Antibody Fv variants against the bacterial ribonuclease VapC

The target, VapC: MNVVDSSGWIEYLSGGPNVAFFSEPIEDVDSLLVPTLSLFEVYRHLLRHGGKAHALTIVAAMRQGRIVDLDDRLALDAAELSVATRLALAASMLLATARAHGAMFWTQDADFEGIEGVRLKRKP

The starting Fv: VH: EVQLVQSGAEVKKPGSSVKVSCKASGGNLRYSIISWVRQAPGQGLEWMGVILLLLSYRNYAQKFQGRVTITADESTSTAYMELSSLRSEDTAVYYCARTDSALISSDYEDYWGQGTLVTVSS VL: NFMLTQPHSVSESPGKTVTISCTRSSGSDDKLNVQWYQQRPGSAPTTVIYDNNKRASGVPDRFSGSIDSSSNSASLTISGLKTEDEADYYCQSLDEPDKVYVFGGGTKLTVL

Backbone model:
């Protein structure tokens, strides 16, 4: 099972330098978990740079993965994780989602360096 | 410059299938949304379906579900629409349309093929 | 799914302003989001308005779009009407639950 952080989704969708790294978890659809926070961040980004119809089509394609809602238990787990790791809100929510499902977390954010259960490819 | 060039006109018998191609020159089809739209003679536009190759996403209008298959081949920059079990009311001009993401382009642009006339006659 | 209803035809003189309506049938809670297409005789359609009121690349600013949420409708307005504006105009909107697009029936604009 895999969770991709929101910058990884944007990297994939834009064909950036790390697209091959993120293709691995994103294109393994049967093992892909999509937190609702990733839908929010990707959809907001697309709305800022394009039209709603295009953004909704991309979101519909993301929903081919398994959607994972943010519930009260996950929120508390993410808060504890944030305190322990000093990760920011969004980062903590996404990592907590991955851990709750025994999933690998894929990112290009250097803030995840040294964190267990993370596949990291830095963005220059 | 981006252009969409479609395959030539076809005459088909009822019950057969047609496969229309839509070749993109310029740009990268992988990051595009490709839609298929048809227009019967003297009639309005009718949306058939969509493909996003990047995420292997497809969706079809319910009217065509089970008869239409939309595919794309990144290596040839070509999208395809196949319609089976043809009827006389399927006589129409078939268009492909391409919309690129604002993440790749600075302005909203869409591109339409020239259209492909499919005539279904007994 | 919903339907989009447009007038069959409208006409106006060069230099004047015309408005083409597009009314969505009830049955959707989604905010109305409309694209407008122009189709000249013998040609493929082109987008003129997307996202209710944004002009596509290269479209003159005399083309504008608006919505009226209270009447569940959209309008395409063309000011300073030119003979080259004579075309069929289609509205389109996404049915968000089913993820399918719906076209209006089209409006023939005649510039007299």
């Amino acid at each position: 099972m895999n969770v991709v952080d929101s910058s990884g989704w944007i990297e994939y969708l834009s064909g950036g330098p790390n697209v091959a790294f993120f293709s691995e978890p994103i294109e393994d659809v049967d093992s892909l978990l999509v937190p609702t926070l990733s839908l929010f961040e990707v959809y907001r980004h697309l709305l800022r740079h394009g039209g709603k119809a295009h953004a909704l089509t991309i979101v519909a394609a993301m929903r081919q993965g398994r959607i994972v809602d943010l519930d009260d238990r996950l929120a508390l787990d993410a808060a504890e994780l944030s305190v322990a790791t000093r990760l920011a809100l969004a980062a903590s929510m996404l990592l907590a989602t991955a851990r709750a499902h025994g999933a690998m977390f894929w990112t290009q954010d250097a803030d995840f360096e040294g964190i267990e259960g993370v596949r990291l490819k830095r963005k220059p | 410059e981006v252009q969409l060039v479609q395959s030539g006109a076809e005459v088909k018998k009822p019950g057969s299938s047609v496969k229309v191609s839509c070749k993109a020159s310029g740009g990268n089809l992988r990051y595009s949304i490709i839609s298929w739209v048809r227009q019967a003679p003297g009639q309005g536009l009718e949306w058939m379906g969509v493909i996003l190759l990047l995420l292997s996403y497809r969706n079809y209008a319910q009217k065509f579900q089970g008869r239409v298959t939309i595919t794309a081949d990144e290596s040839t920059s070509t999208a395809y629409m196949e319609l089976s079990s043809l009827r006389s009311e399927d006589t129409a001009v078939y268009y492909c349309a391409r919309t690129d993401s604002a993440l790749i382009s600075s302005d909203y642009e869409d591109y339409w093929g020239q259209g492909t006339l499919v005539t279904v006659s007994s | 799914n919903f339907m989009l209803t447009q007038p069959h035809s409208v006409s106006e003189s060069p230099g004047k302003t015309v408005t083409i309506s597009c009314t969505r049938s009830s049955g959707s809670d989604d905010k109305l989001n409309v694209q407008w297409y122009q189709q000249r005789p013998g040609s493929a359609p082109t987008t003129v308005i997307y996202d209710n009121n944004k002009r596509a690349s290269g479209v003159p600013d005399r083309f504008s779009g608006s919505i009226d949420s209270s009447s569940n409708s959209a309008s395409l307005t063309i000011s300073g009407l030119k003979t080259e504006d004579e075309a069929d105009y289609y509205c389109q909107s996404l049915d968000e639950p089913d993820k399918v697009y719906v076209f209006g029936g089209g409006t023939k604009l005649t510039v007299l």

The site is mostly helical. VH meets the target around Tyr12 to Gly15 and His54 to Gln64, while VL lies along Gly51 to Arg63. Binder residues are marked VH or VL, unmarked residues belong to the target, and numbering is sequential along each chain. All structures and changes in binding are computational predictions, not measurements. Each variant is made from and compared with the template, the best design so far.

The first variant mutates VH tyrosine 57 to leucine and VH aspartate 100 to asparagine. The tyrosine, in CDR-H2, covers Thr57, Ala60, Ala61 and Gln64; the CDR-H3 aspartate grazes His54. The variant ranks lower. Leucine keeps only Thr57 and Ala61, and CDR-H3 contacts rearrange. Losing the broad ring may be the main cost.

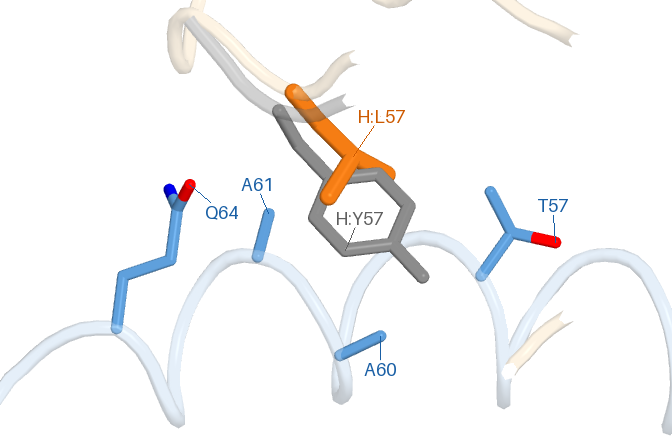
VH tyrosine 57 to leucine beside Thr57, Ala60, Ala61 and Gln64, with the old side chain gray, the new one orange and target residues blue. Throughout, dashed lines are the polar contacts of just the one model drawn; some don't hold up in repeat predictions, and the text doesn't count them.

Next come VH leucine 55 to tryptophan, VH aspartate 100 to phenylalanine and VL leucine 94 to isoleucine. VH Leu55, in CDR-H2, rests against Tyr12 and Ala61, its backbone hydrogen-bonded to Gln64; VL Leu94 touches Leu56. Predicted affinity is lower. Tryptophan reaches Trp9, Ile26 and Met62 but leaves Tyr12, and neighboring VH Leu54 loses its backbone hydrogen bond to Tyr12, suggesting that the bulk displaces the loop.

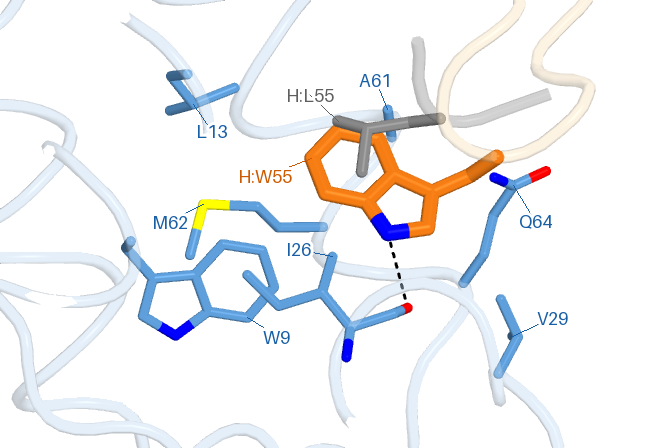
VH leucine 55 to tryptophan near Trp9, Ile26, Ala61 and Met62.

Another variant takes VH leucine 55 to tyrosine, VH serine 56 to asparagine and VH serine 101 to tryptophan. The leucine contacts Tyr12 and Ala61, while the serines skim Gln64 and His54, respectively. It comes out far behind in the prediction. Both rings add hydrophobic contacts, but the backbone bond to Gln64 disappears. Extra packing may not compensate for disturbed loop geometry.

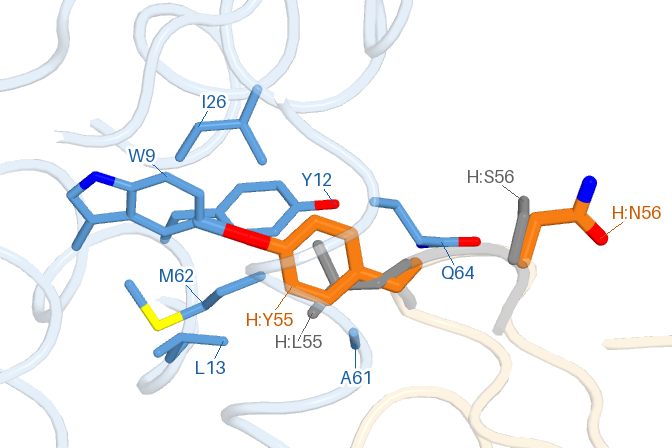
VH leucine 55 to tyrosine and VH serine 56 to asparagine near Trp9, Tyr12 and Gln64.

In CDR-H3, VH serine 101 goes to glutamate and VH leucine 103 to isoleucine. The leucine lies against Leu13, Ser14 and Leu46. The ranking hardly moves. Glutamate hydrogen-bonds to His54, while isoleucine trades the leucine's partners for Ile58, so gains and losses may cancel.

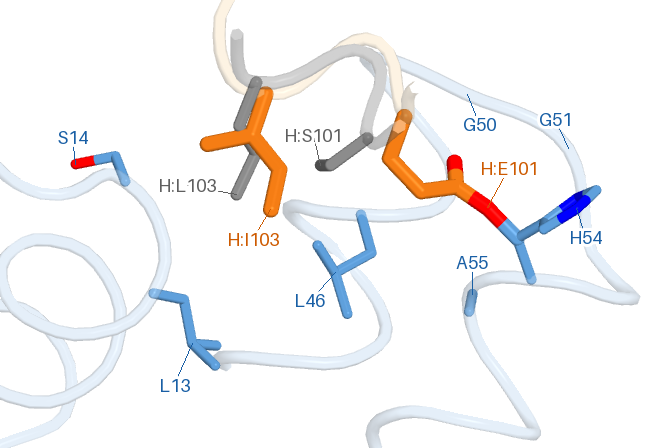
VH leucine 103 to isoleucine and VH serine 101 to glutamate near Leu13, Leu46 and His54.

VH tyrosine 57 to leucine now accompanies VL glutamate 96 to aspartate. The glutamate, in CDR-L3, forms a salt bridge with Lys52 and touches Leu56. Predicted affinity is much lower. The shorter acid loses the bridge and the leucine misses Gln64; either loss could contribute.

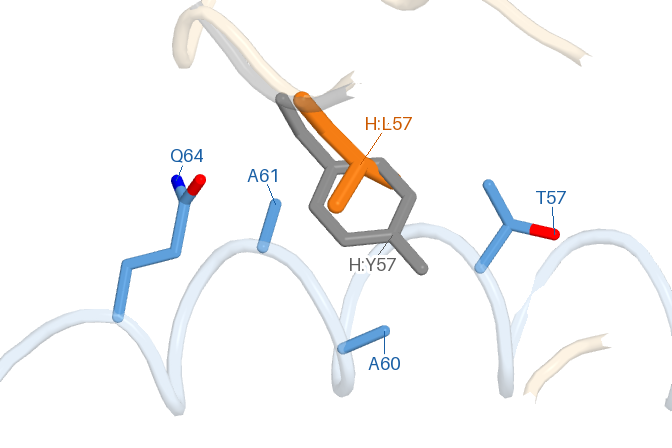
VH tyrosine 57 to leucine facing Thr57, Ala60, Ala61 and Gln64.

The next mutations are VH arginine 30 to methionine, VH leucine 54 to methionine and VH leucine 55 to valine. The CDR-H1 arginine pairs with Glu27, and both leucines contact Tyr12. The combination is expected to reduce affinity. The salt bridge and the backbone bonds to Tyr12 and Gln64 vanish, probably leaving these loops less well anchored.

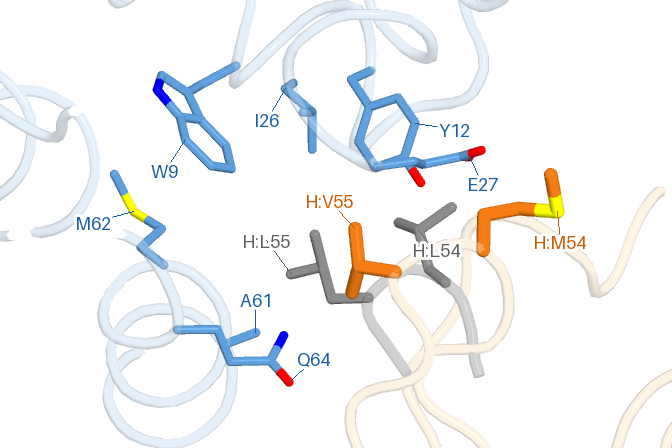
VH leucine 55 to valine and VH leucine 54 to methionine near Tyr12, Ala61 and Gln64.

VL lysine 31 to arginine is paired with VL lysine 99 to tyrosine. The first lysine only brushes Lys52; the second, in CDR-L3, touches Ala60 close to the positive Arg63. This variant ranks higher and becomes the template. VL Tyr99 lies across Leu56, Ala60 and Arg63, while VL Arg31 stays peripheral. Replacing charge repulsion with ring packing is the likely reason, although neither mutation is tested alone.

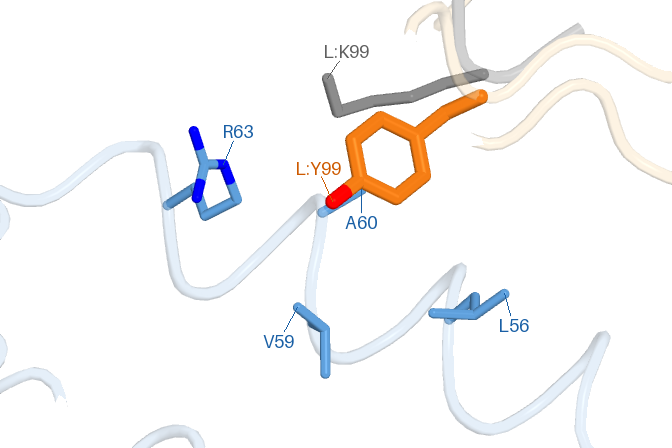
VL lysine 99 to tyrosine beside Leu56, Val59, Ala60 and Arg63.

VH serine 56 to asparagine, VH alanine 102 to glutamine and VL glutamine 35 to lysine follow. The alanine sits against His49; the other two scarcely reach the target. Predicted affinity is about the same. None of the new side chains makes substantial contact, and the weakened His49 packing appears to cost little.

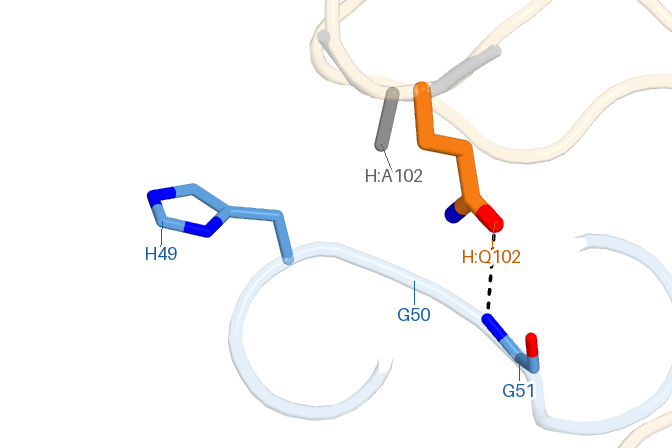
VH alanine 102 to glutamine near His49, Gly50 and Gly51.

The next variant combines VH asparagine 28 to serine, VH serine 101 to asparagine and VL tyrosine 101 to glutamate. Only the tyrosine is well engaged, hydrogen-bonding to Thr57 and the Ala53 backbone. The variant ranks about level with the template. Those bonds go, while VH Asn101 gains one to the Leu13 backbone. Either this compensates or the tyrosine contributes little.

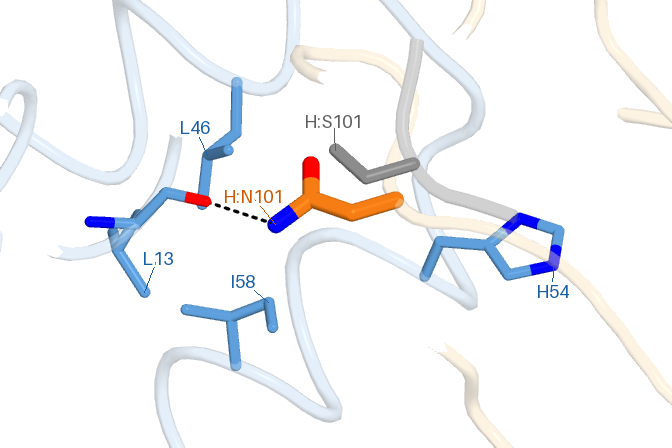
VH serine 101 to asparagine among Leu13, Leu46, His54 and Ile58.

VH arginine 30 goes to asparagine, VH leucine 55 to phenylalanine and VL leucine 94 to phenylalanine. The old partners include Glu27, Tyr12 and Leu56, respectively. This set comes out behind in the prediction. Both rings gain contacts and the Gln64 bond survives, but the Glu27 salt bridge is lost, which may outweigh the added packing.

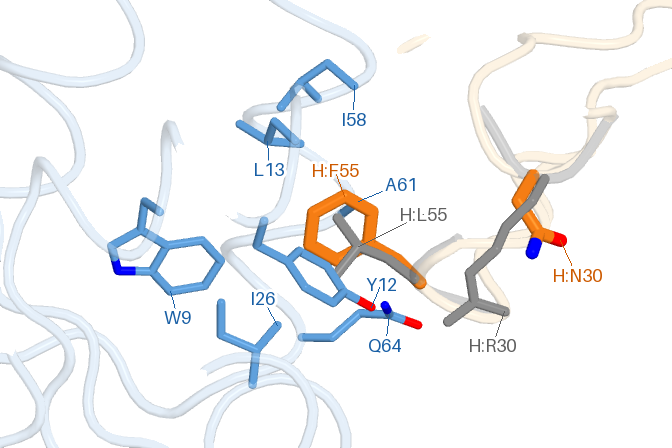
VH leucine 55 to phenylalanine and VH arginine 30 to asparagine with Trp9, Tyr12, Ile26 and Gln64.

VH tyrosine 57 to histidine and VH serine 101 to glutamine alter the ring spanning Thr57 to Gln64 and a residue bordering His54. The pair ranks lower. Histidine retains only Ala60 and Ala61, glutamine makes glancing contacts, and VH Leu103 leaves Ser14 and His49. As with leucine, the replacement seems too small to cover the tyrosine's patch.

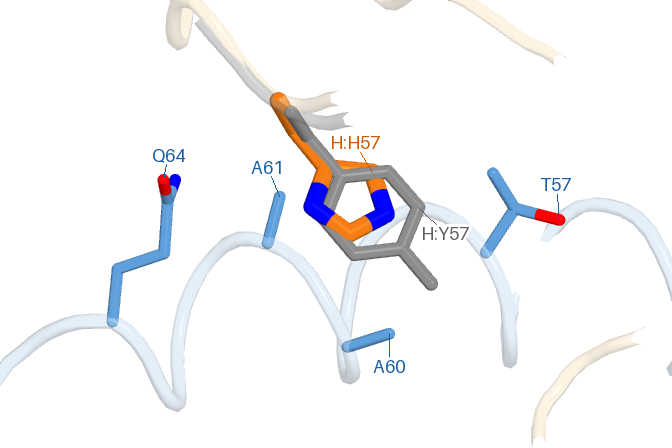
VH tyrosine 57 to histidine beside Thr57, Ala60, Ala61 and Gln64.

VH alanine 102 to proline comes with VL asparagine 33 to aspartate. The alanine contacts His49, and the CDR-L1 asparagine contacts Lys52. Predicted affinity is higher, and both mutations join the template. Proline touches His54 as well as His49 and may stiffen CDR-H3, while aspartate puts a complementary charge beside Lys52. VL Asp51 gains contacts with Gly51 and Lys52, although VL Glu96 loses its salt bridge and VL Tyr101 its bond to Thr57.

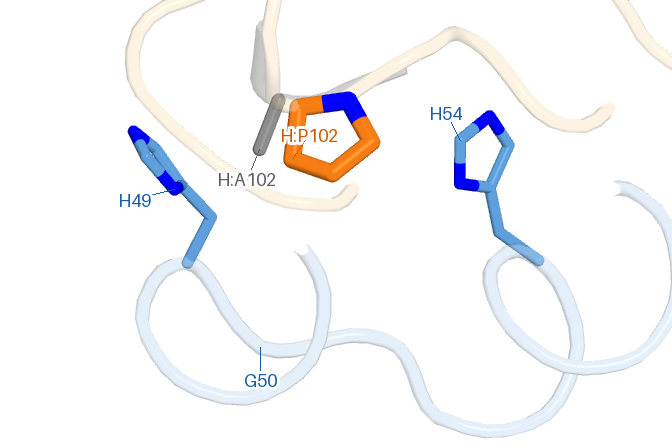
VH alanine 102 to proline near His49, Gly50 and His54.

VH serine 101 to isoleucine and VH isoleucine 104 to valine replace residues that now rest on His54 and Ser14, respectively. The prediction is essentially unchanged. The new isoleucine reaches Ile58 while the valine loses touch with the target, plausibly an even trade.

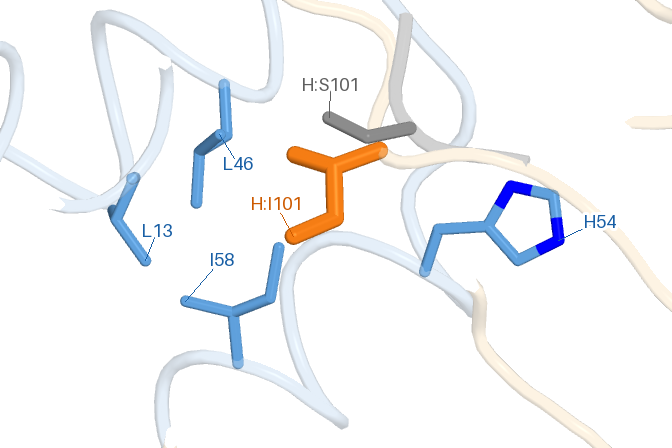
VH serine 101 to isoleucine among Leu13, Leu46, His54 and Ile58.

VH threonine 99 to serine and VL leucine 32 to threonine change residues that graze His54 and Lys52, respectively. Predicted affinity stays about level. VL Thr32 makes a backbone hydrogen bond to Lys52, perhaps offset by VL contacts lost at Gly51 and Ala53.

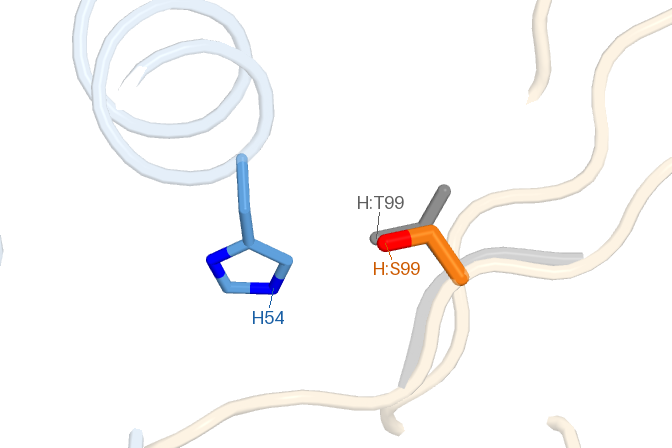
VH threonine 99 to serine beside His54.

VH leucine 54 to valine is combined with VH threonine 99 to serine and VH tyrosine 108 to threonine. The leucine contacts Tyr12 and Leu13, the threonine skims His54, and the tyrosine touches Gly51. The variant comes out ahead in the prediction and becomes the template. Valine keeps the backbone bond to Tyr12 that methionine lost, VH Leu55 picks up Leu13, and VH Arg30 adds a hydrogen bond to Tyr12. VH Ser99 stays marginal, while VH Thr108 and VL Tyr101 disengage. Smaller side chains may let the loops settle, but no single mutation can be credited.

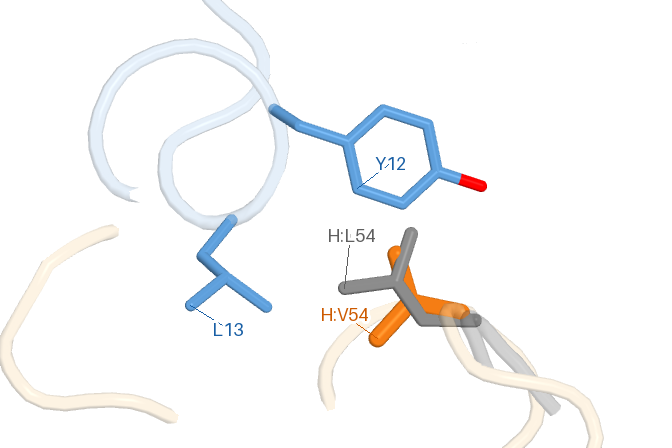
VH leucine 54 to valine beside Tyr12 and Leu13.

This template is the best design overall and ranks far higher than the start, with a confidently predicted interface. It carries VH Val54, VH Ser99, VH Pro102, VH Thr108, VL Arg31, VL Asp33 and VL Tyr99.

The final Fv: VH: EVQLVQSGAEVKKPGSSVKVSCKASGGNLRYSIISWVRQAPGQGLEWMGVILLVLSYRNYAQKFQGRVTITADESTSTAYMELSSLRSEDTAVYYCARSDSPLISSDTEDYWGQGTLVTVSS VL: NFMLTQPHSVSESPGKTVTISCTRSSGSDDRLDVQWYQQRPGSAPTTVIYDNNKRASGVPDRFSGSIDSSSNSASLTISGLKTEDEADYYCQSLDEPDYVYVFGGGTKLTVL

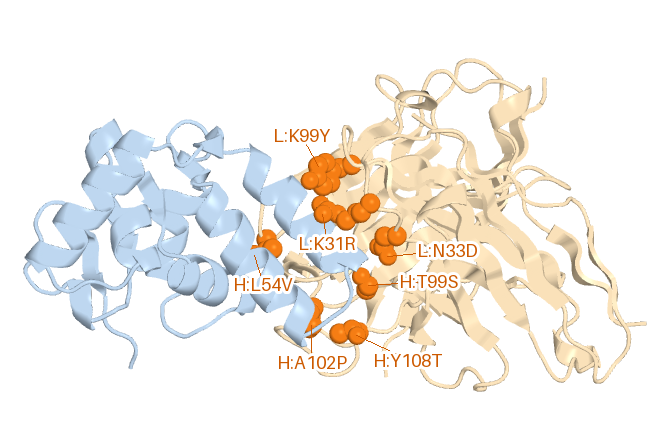
The final complex, with VapC pale blue, the Fv pale orange and mutated side chains as orange spheres.

The predictions favor an interface built on CDR-H2: a compact aliphatic residue at VH 54 and leucine at VH 55, their backbones bonded to Tyr12 and Gln64, and tyrosine at VH 57 over Ala60 and Ala61. Around these, they favor VH Arg30 paired with Glu27, VH Pro102 against His49 and His54, a hydrophobic residue at VH 103, acidic VL residues near Lys52, and an uncharged aromatic at VL 99 beside Arg63.

They disfavor aromatics or valine at VH 55, smaller residues at VH 57, removing VH Arg30, and positive charge near Arg63. New contacts from VH 101 bring no evident gain. Because mutations always come in groups, each of these preferences is an inference.